# Mutating a minibinder against GlcG

The starting design is a 65-residue minibinder modelled against the bacterial Glc operon protein GlcG. All structures and binding effects here are computed, not measured.

Target sequence: MSMRRIAALVGGATLLVAGLASAQVPQYGTNVTLEQARKYAAAADAEARKNNWPVAIAIVDTAGNLVYFQRTDNTQTASMQVSVDKAVSSAIYRRSTKVFQDAVAGGGAGLRALNLRGASTVEGGVPLILDGKIIGGIGVSGVNADQDGVVAMAGAAAK

Starting design: DKVEKAENLIKIVAENPQIFPVGEAAYYLKSIFKPEEIEELKKLVRKYKDKFKSEEYRKELLKLI

Predicted structure:
Amino acid sequence: MSMRRIAALVGGATLLVAGLASAQVPQYGTNVTLEQARKYAAAADAEARKNNWPVAIAIVDTAGNLVYFQRTDNTQTASMQVSVDKAVSSAIYRRSTKVFQDAVAGGGAGLRALNLRGASTVEGGVPLILDGKIIGGIGVSGVNADQDGVVAMAGAAAK
Amino acid sequence: DKVEKAENLIKIVAENPQIFPVGEAAYYLKSIFKPEEIEELKKLVRKYKDKFKSEEYRKELLKLI
């Protein structure tokens, strides 16, 4: 057994540093199931009902395919599609729709967000994260954008 | 329970600073508490210091709440 083979094994310790760098970016996980989606939606719905806010709640998988949708009575008609658009944007861009809203509000280079296919520039959509991985997105629409965001985040924080 | 909601939210944003801008995190956390309860919220953020992947994010969050 040569001393050079032992030295080569010791040199492999630097691989741990590379692994730490990649762990900062959330990866896509397994798609959200219907059972999970109902749990997220129930938490979002509870927050909306606590505040007497009529909203639509949409949950999509990592590809942006609809998994769950509900509309509280008297929610404005546009919110059906807007909630889905916010959920899709959150899943496929791995960030809240508020990121795009803030970019547009800042002007200049931030206006480029308006040209991103499938991006929503209105607050109310957030990724769904389980075990450090993105499993889908939740989108809420029906009241003011910041209120939609409160409802969406209450859903996403469900355990 | 507002404490449980806040703890769940803190863990999510602490582990995912690149997904949730710190201003967004501050806004949602503050929406759970009354203005006179903000010191309780700050204690919760400090309790979960080890969950934060970014110390700069945690410090900025504490300034914003």

The binder meets the target with two helices and the loop between them. Helix 1 lies against target Met153 and Ala157, and its Lys5 forms a salt bridge with target Glu47. The loop sets Ile19 and Phe20 on a hydrophobic target strand bearing Val126, Pro127 and Ile129. Helix 2 contributes Glu24, Tyr27 and Tyr28. Each step is compared with the reference, the best design so far.

## Step 1: I12V/K53E

Binder Ile12, in helix 1, grazes target Ala156 and Ala157, while binder Lys53, in a loop, has no lasting contact. With I12V/K53E, binding holds about steady, per the model.

Val12 brushes target Ala156 and Glu53 just reaches target Gln24. Contacts elsewhere are both gained and lost, perhaps cancelling out. The starting design remains the reference.

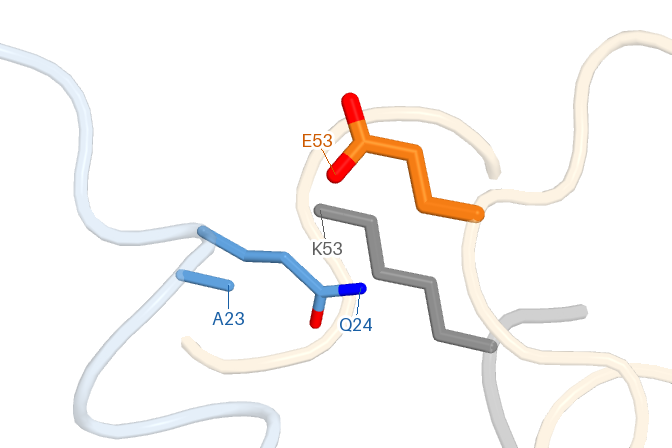
K53E near target Ala23 and Gln24, with the old side chain gray, the new one orange and target residues blue. In every panel, a dashed line is a polar contact in that particular model; only those that persist from model to model count as bonds in the text.

## Step 2: I19S/F20L

In the binder loop, Ile19 rests on target Pro26, Pro127, Ile129 and Ile134, and Phe20 covers target Val126, Pro127, Ile129 and Met153. I19S/F20L makes predicted binding weaker.

The variant cannot be placed reliably and is dropped. A small polar serine and a leucine plausibly cover this hydrophobic surface less well, though their effects cannot be separated.

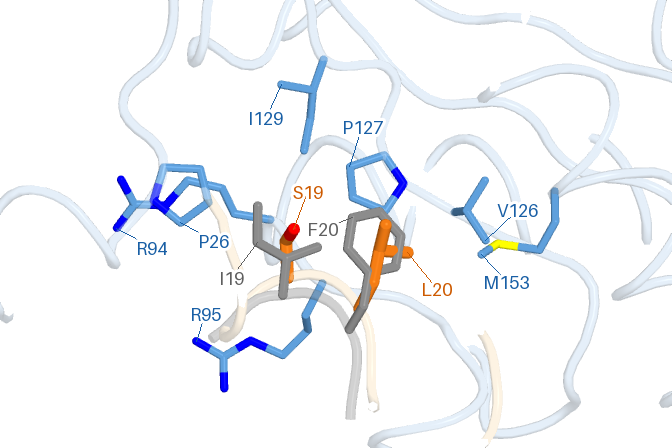
I19S/F20L with target Pro26, Val126, Pro127, Ile129 and Met153.

## Step 3: F20M/Y28H

Binder Phe20 lies on the target strand. Tyr28, in helix 2, hydrogen-bonds to target Glu123 and leans on target Gly149, Val150 and Met153. When F20M/Y28H is applied, contact with the target should weaken.

No dependable pose emerges, and the reference stays. Two large rings give way to a flexible chain and a smaller, more polar ring, and either change could cost packing.

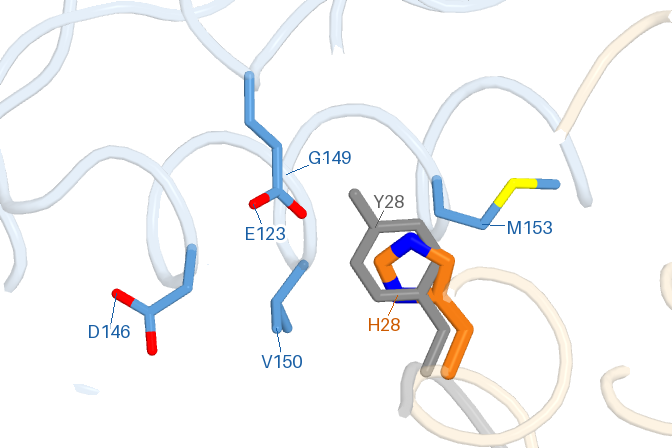
Y28H with target Glu123, Gly149, Val150 and Met153.

## Step 4: K53I

Binder Lys53 has no regular partner on the target. Upon K53I, the complex is predicted to form about as readily.

Ile53 finds no partner either. The pose shifts and trades some contacts, but this position seems too peripheral for its chemistry to matter much. The mutation is not kept.

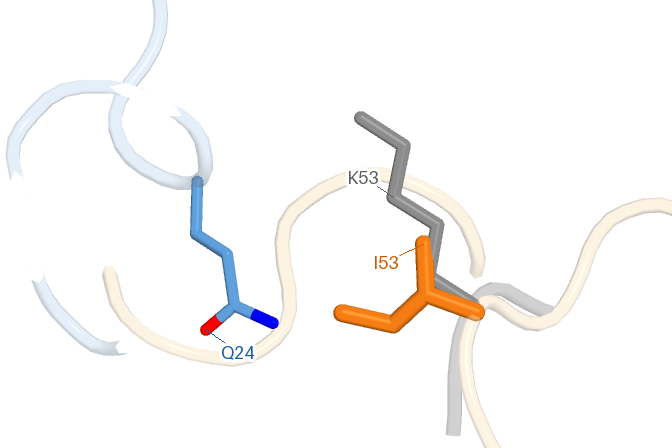
K53I near target Gln24, with the old binder laid onto the new pose.

## Step 5: E24K

Binder Glu24, in helix 2, hydrogen-bonds to target Ser96 and lies against target Lys98, close to the like charge of target Glu123. With E24K, modelled binding drops.

The variant's placement is uncertain, and glutamate stays. Lysine might seem a good partner for Glu123, but repulsion from Lys98 and the loss of a hydrogen-bond acceptor may outweigh that attraction.

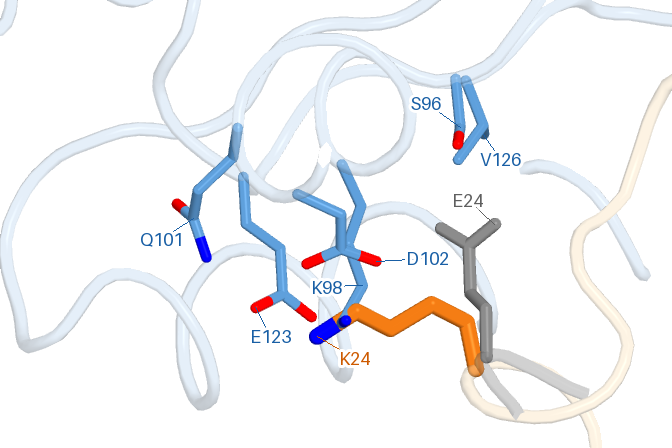
E24K laid onto the earlier pose, near target Ser96, Lys98 and Glu123.

## Step 6: V13E

Binder Val13, in helix 1, makes only glancing contact with target Met153. V13E is predicted to make binding weaker.

There is no trustworthy pose to inspect. A carboxylate here may be poorly solvated beside the methionine, or may disturb the binder's own packing. Valine is retained.

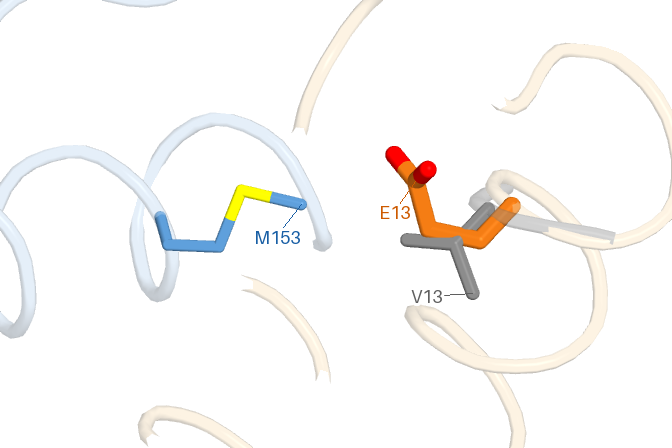
V13E laid onto the earlier pose, beside target Met153.

## Step 7: L9D

One helical turn away, binder Leu9 presses against target Met153. When L9D is applied, contact with the target is expected to weaken sharply.

The model settles on no clear arrangement, and the reference is unchanged. The likely problem is a charge facing nonpolar surface, where aspartate would shed water with nothing to compensate.

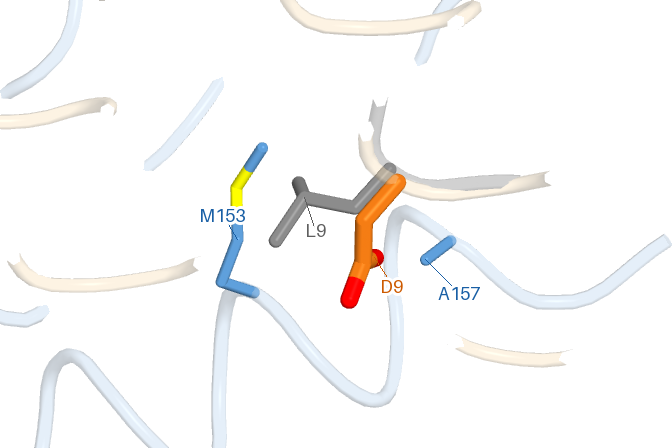
L9D laid onto the earlier pose, beside target Met153 and Ala157.

## Step 8: Y27S

Binder Tyr27, in helix 2, rests against target Asp146 and hydrogen-bonds to it. Upon Y27S, the complex is predicted to form far more readily, and this variant becomes the reference.

Ser27 only skims target Val150, but the pose shifts. Binder Asn16 moves from target Ile129 to Pro26, binder Pro21 meets target Lys98, and binder Glu24 reaches target Met153, while the Lys5 salt bridge is lost. The bulky tyrosine may have held the binder out of a better seat, despite its own hydrogen bond.

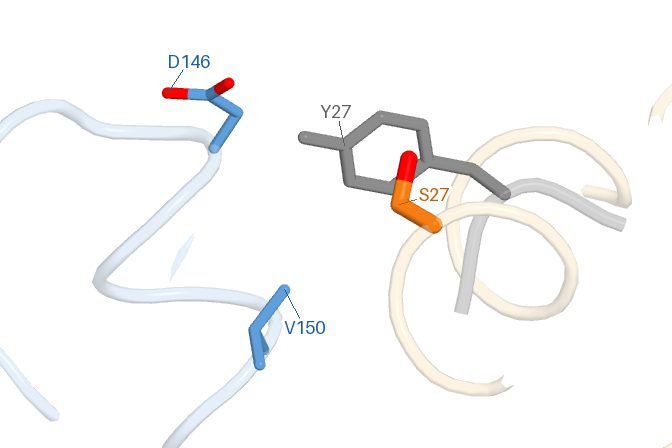
Y27S with target Asp146 and Val150.

## Step 9: I12Y/I19W

In the new reference, binder Ile12 still grazes target Ala156 and Ala157. Binder Ile19 nestles among target Val25, Pro26, Arg95 and Pro127, with its backbone hydrogen-bonded to target Ser96. With I12Y/I19W, binding drops steeply, per the model.

No reliable pose is found, and the pair is discarded. Either large ring could crowd the interface, and tryptophan might pry the loop away from Ser96.

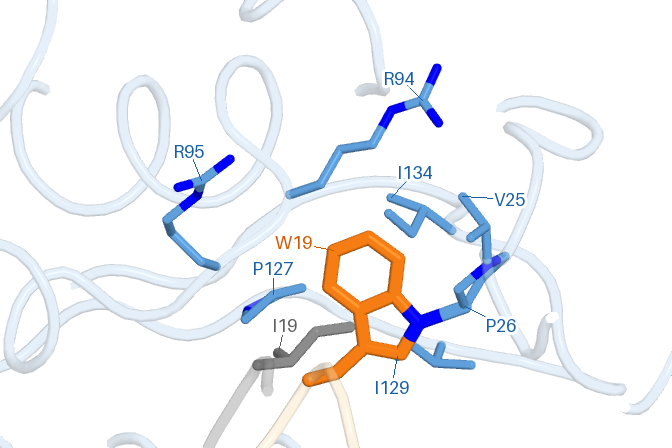
I19W with target Val25, Pro26, Arg95 and Pro127.

## Step 10: F20M

Binder Phe20 spans target Val126, Pro127, Ile129 and Met153. On its own, F20M makes predicted binding far weaker.

Met20 keeps only target Met153, and binder Ile19 and Glu24 also lose some packing. Hydrophobic character alone appears insufficient: a flat, rigid ring probably covers the strand and steadies the loop in a way methionine cannot. Phenylalanine stays.

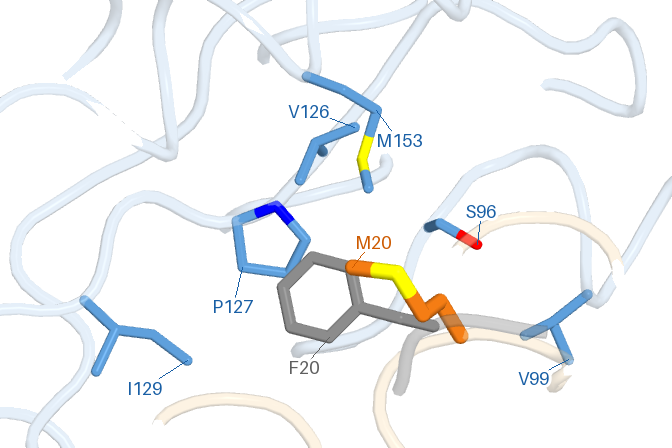
F20M with target Val126, Pro127, Ile129 and Met153.

## Step 11: N16H/F20T

In the binder loop, Asn16 touches target Pro26, and Phe20 bridges the target's strand and Met153. When N16H/F20T is applied, contact with the target should weaken greatly.

The variant has no well-defined pose and is set aside. Losing the ring could be explanation enough, given step 10, but the effect of histidine is unknown.

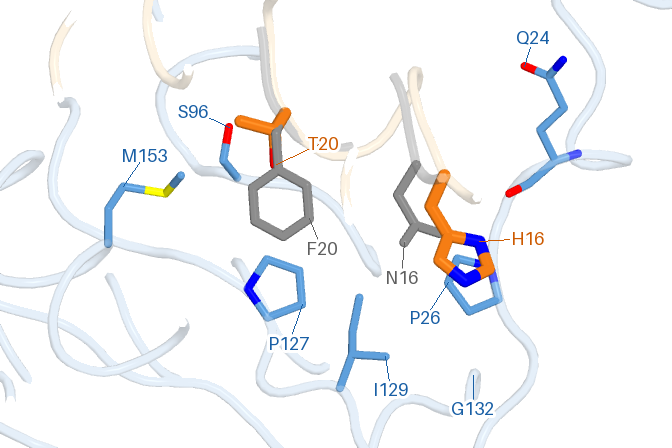
N16H/F20T with target Pro26, Pro127, Ile129 and Met153.

## Step 12: I19E/Y28M

Binder Ile19 sits by target Pro26 and Pro127, while binder Tyr28 now lies along target Val150, Met153 and Ala154. Upon I19E/Y28M, the modelled complex forms far less readily.

Its geometry is uncertain. Glutamate may suit the mostly nonpolar site poorly, even with target Arg95 nearby, and methionine may cover less of the target helix. Neither can be blamed alone, and neither is kept.

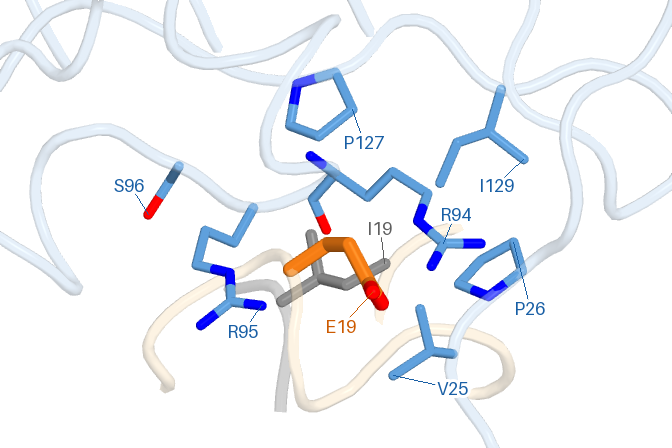
I19E with target Val25, Pro26, Arg95 and Pro127.

## Step 13: I32D

Binder Ile32, in helix 2, lightly touches target Glu47 and Lys50. With I32D, computed binding falls a long way.

Asp32 forms a salt bridge with Lys50 but also approaches the negative Glu47. The pose shifts, restoring the binder's Lys5 salt bridge and removing the contacts that its Asn16, Pro21 and Glu24 gained in step 8. The salt bridges apparently do not repay the repulsion and lost packing, and the reference stands.

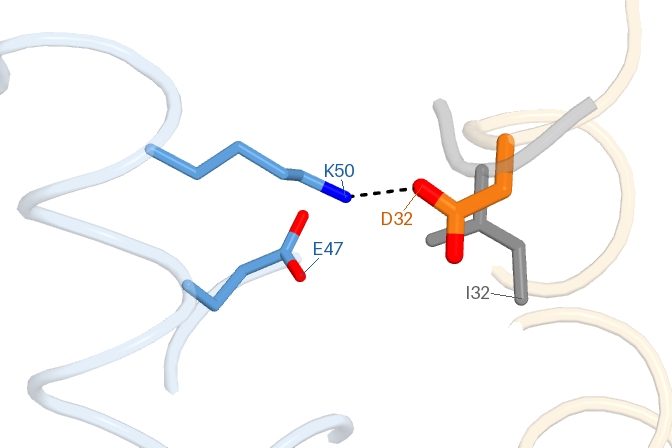
I32D with target Glu47 and Lys50.

## Step 14: E24F

Binder Glu24 hydrogen-bonds to target Ser96 and touches target Lys98 and Met153, still near target Glu123. E24F makes predicted binding much weaker.

Phe24 contacts target Ser96, Lys98, Glu123, Val126, Gly149 and Met153, but the hydrogen bond is gone and binder Pro21 leaves Lys98. Together with E24K, this suggests that the site values an acidic hydrogen-bond acceptor over broad contact. Glutamate is retained.

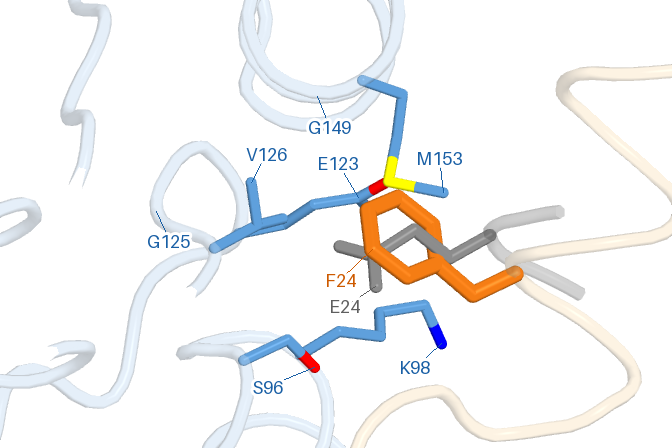
E24F with target Ser96, Lys98, Glu123, Val126 and Met153.

## Step 15: I12L/I19V

Binder Ile12 scarcely reaches target Ala156 and Ala157, and binder Ile19 contacts target Val25, Pro26, Arg95 and Pro127. When I12L/I19V is applied, contact with the target should strengthen, and both mutations join Y27S in the reference.

Leu12 settles against target Ile129 and Ala156. Val19 trades target Arg95 for Ile129 and keeps its backbone paired with target Ser96. Binder Asn16 also returns to Ile129, though binder Asn8 loses a hydrogen bond to target Ala157. A closer fit around Ile129 may explain the gain, which belongs to the pair.

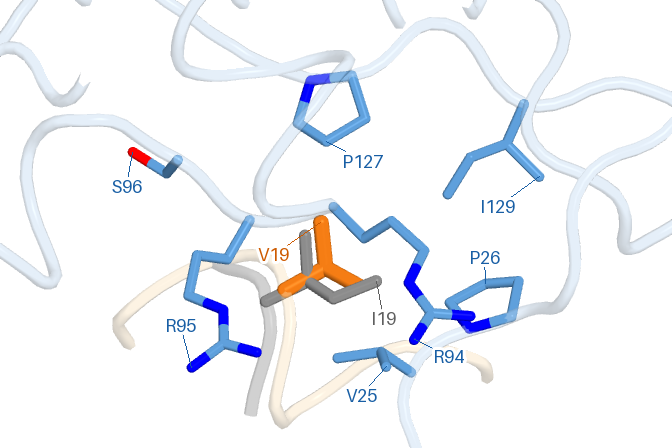
I19V with target Val25, Pro26, Ser96, Pro127 and Ile129.

## Step 16: L9A

Binder Leu9 now lies against target Met153 and Ala157. Upon L9A, the complex is expected to form more readily, so the mutation enters the reference.

Ala9 hardly touches target Ala157, which now meets binder Leu12 in place of Asn8. The contacts explain little, although a smaller side chain may let helix 1 settle more comfortably. The contrast with L9D points to charge, rather than lost bulk, as the earlier problem.

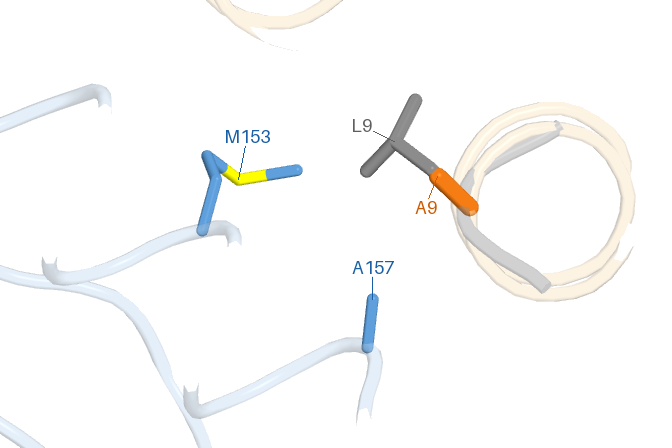
L9A with target Met153 and Ala157.

## Step 17: Q18D

Binder Gln18, in the loop, rests on target Ala23. With Q18D, binding stays about level, per the model.

Asp18 keeps that contact and adds a hydrogen bond to the backbone of target Gln24. Such a bond may merely replace one made to water. The reference keeps glutamine.

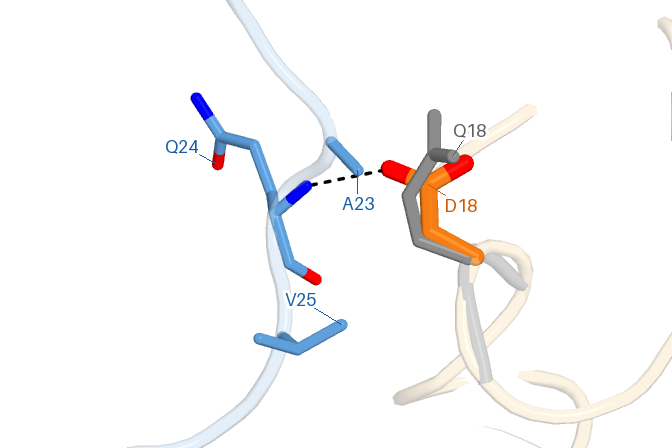
Q18D with target Ala23, Gln24 and Val25.

## Step 18: F20Y

Binder Phe20 now covers target Val126, Ile129 and Met153. F20Y makes predicted binding little different.

Tyr20 preserves this packing and hydrogen-bonds to the backbone of target Pro127. The ring seems to be what matters, with the new bond perhaps just offsetting the cost of desolvating the hydroxyl. The mutation is not carried forward.

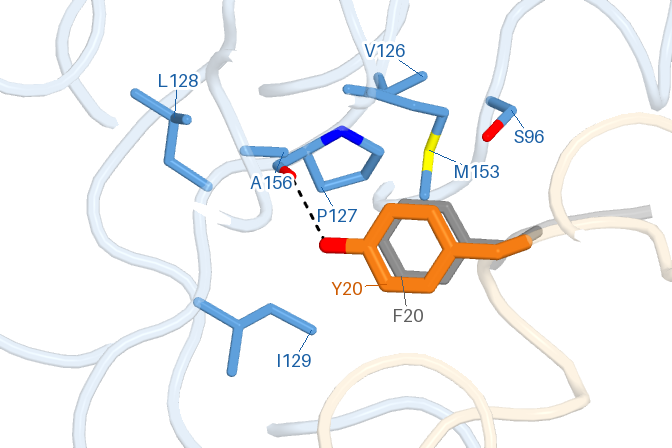
F20Y with target Val126, Pro127, Ile129 and Met153.

## The final design: L9A/I12L/I19V/Y27S

The best design is the reference from step 16. It is predicted to bind far better than the start, and its interface is modelled with confidence.

Final sequence: DKVEKAENAIKLVAENPQVFPVGEAASYLKSIFKPEEIEELKKLVRKYKDKFKSEEYRKELLKLI

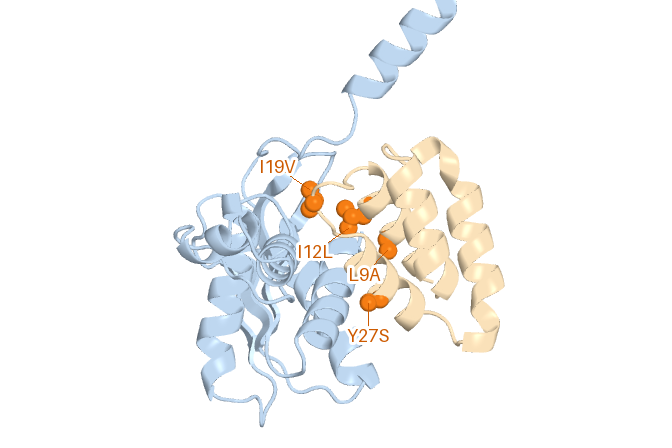
The whole final complex, with the target pale blue, the binder pale orange and the side chains of L9A/I12L/I19V/Y27S as orange spheres.

## What GlcG wants from a binder

The predictions favor a hydrophobic core over target Val126, Ile129 and Met153. Binder position 20 calls for an aromatic ring, either phenylalanine or tyrosine. Leucine at 12 and valine at 19, tested together, fit well beside it, with the backbone at 19 bonded to target Ser96. On helix 2, glutamate is preferred at 24, next to target Ser96 and Lys98. Binder Tyr28 covers target Val150, Met153 and Ala154, although its role is never tested alone.

Around this core, the predictions favor small side chains, alanine at binder position 9 and especially serine at 27. They disfavor acidic residues at 9, 13 and 32, lysine or phenylalanine at 24, and loss of the ring at 20. Polar or very bulky residues at 19 also look risky, though only paired mutations support this. Throughout, how the whole binder sits appears to count for more than an added hydrogen bond or salt bridge.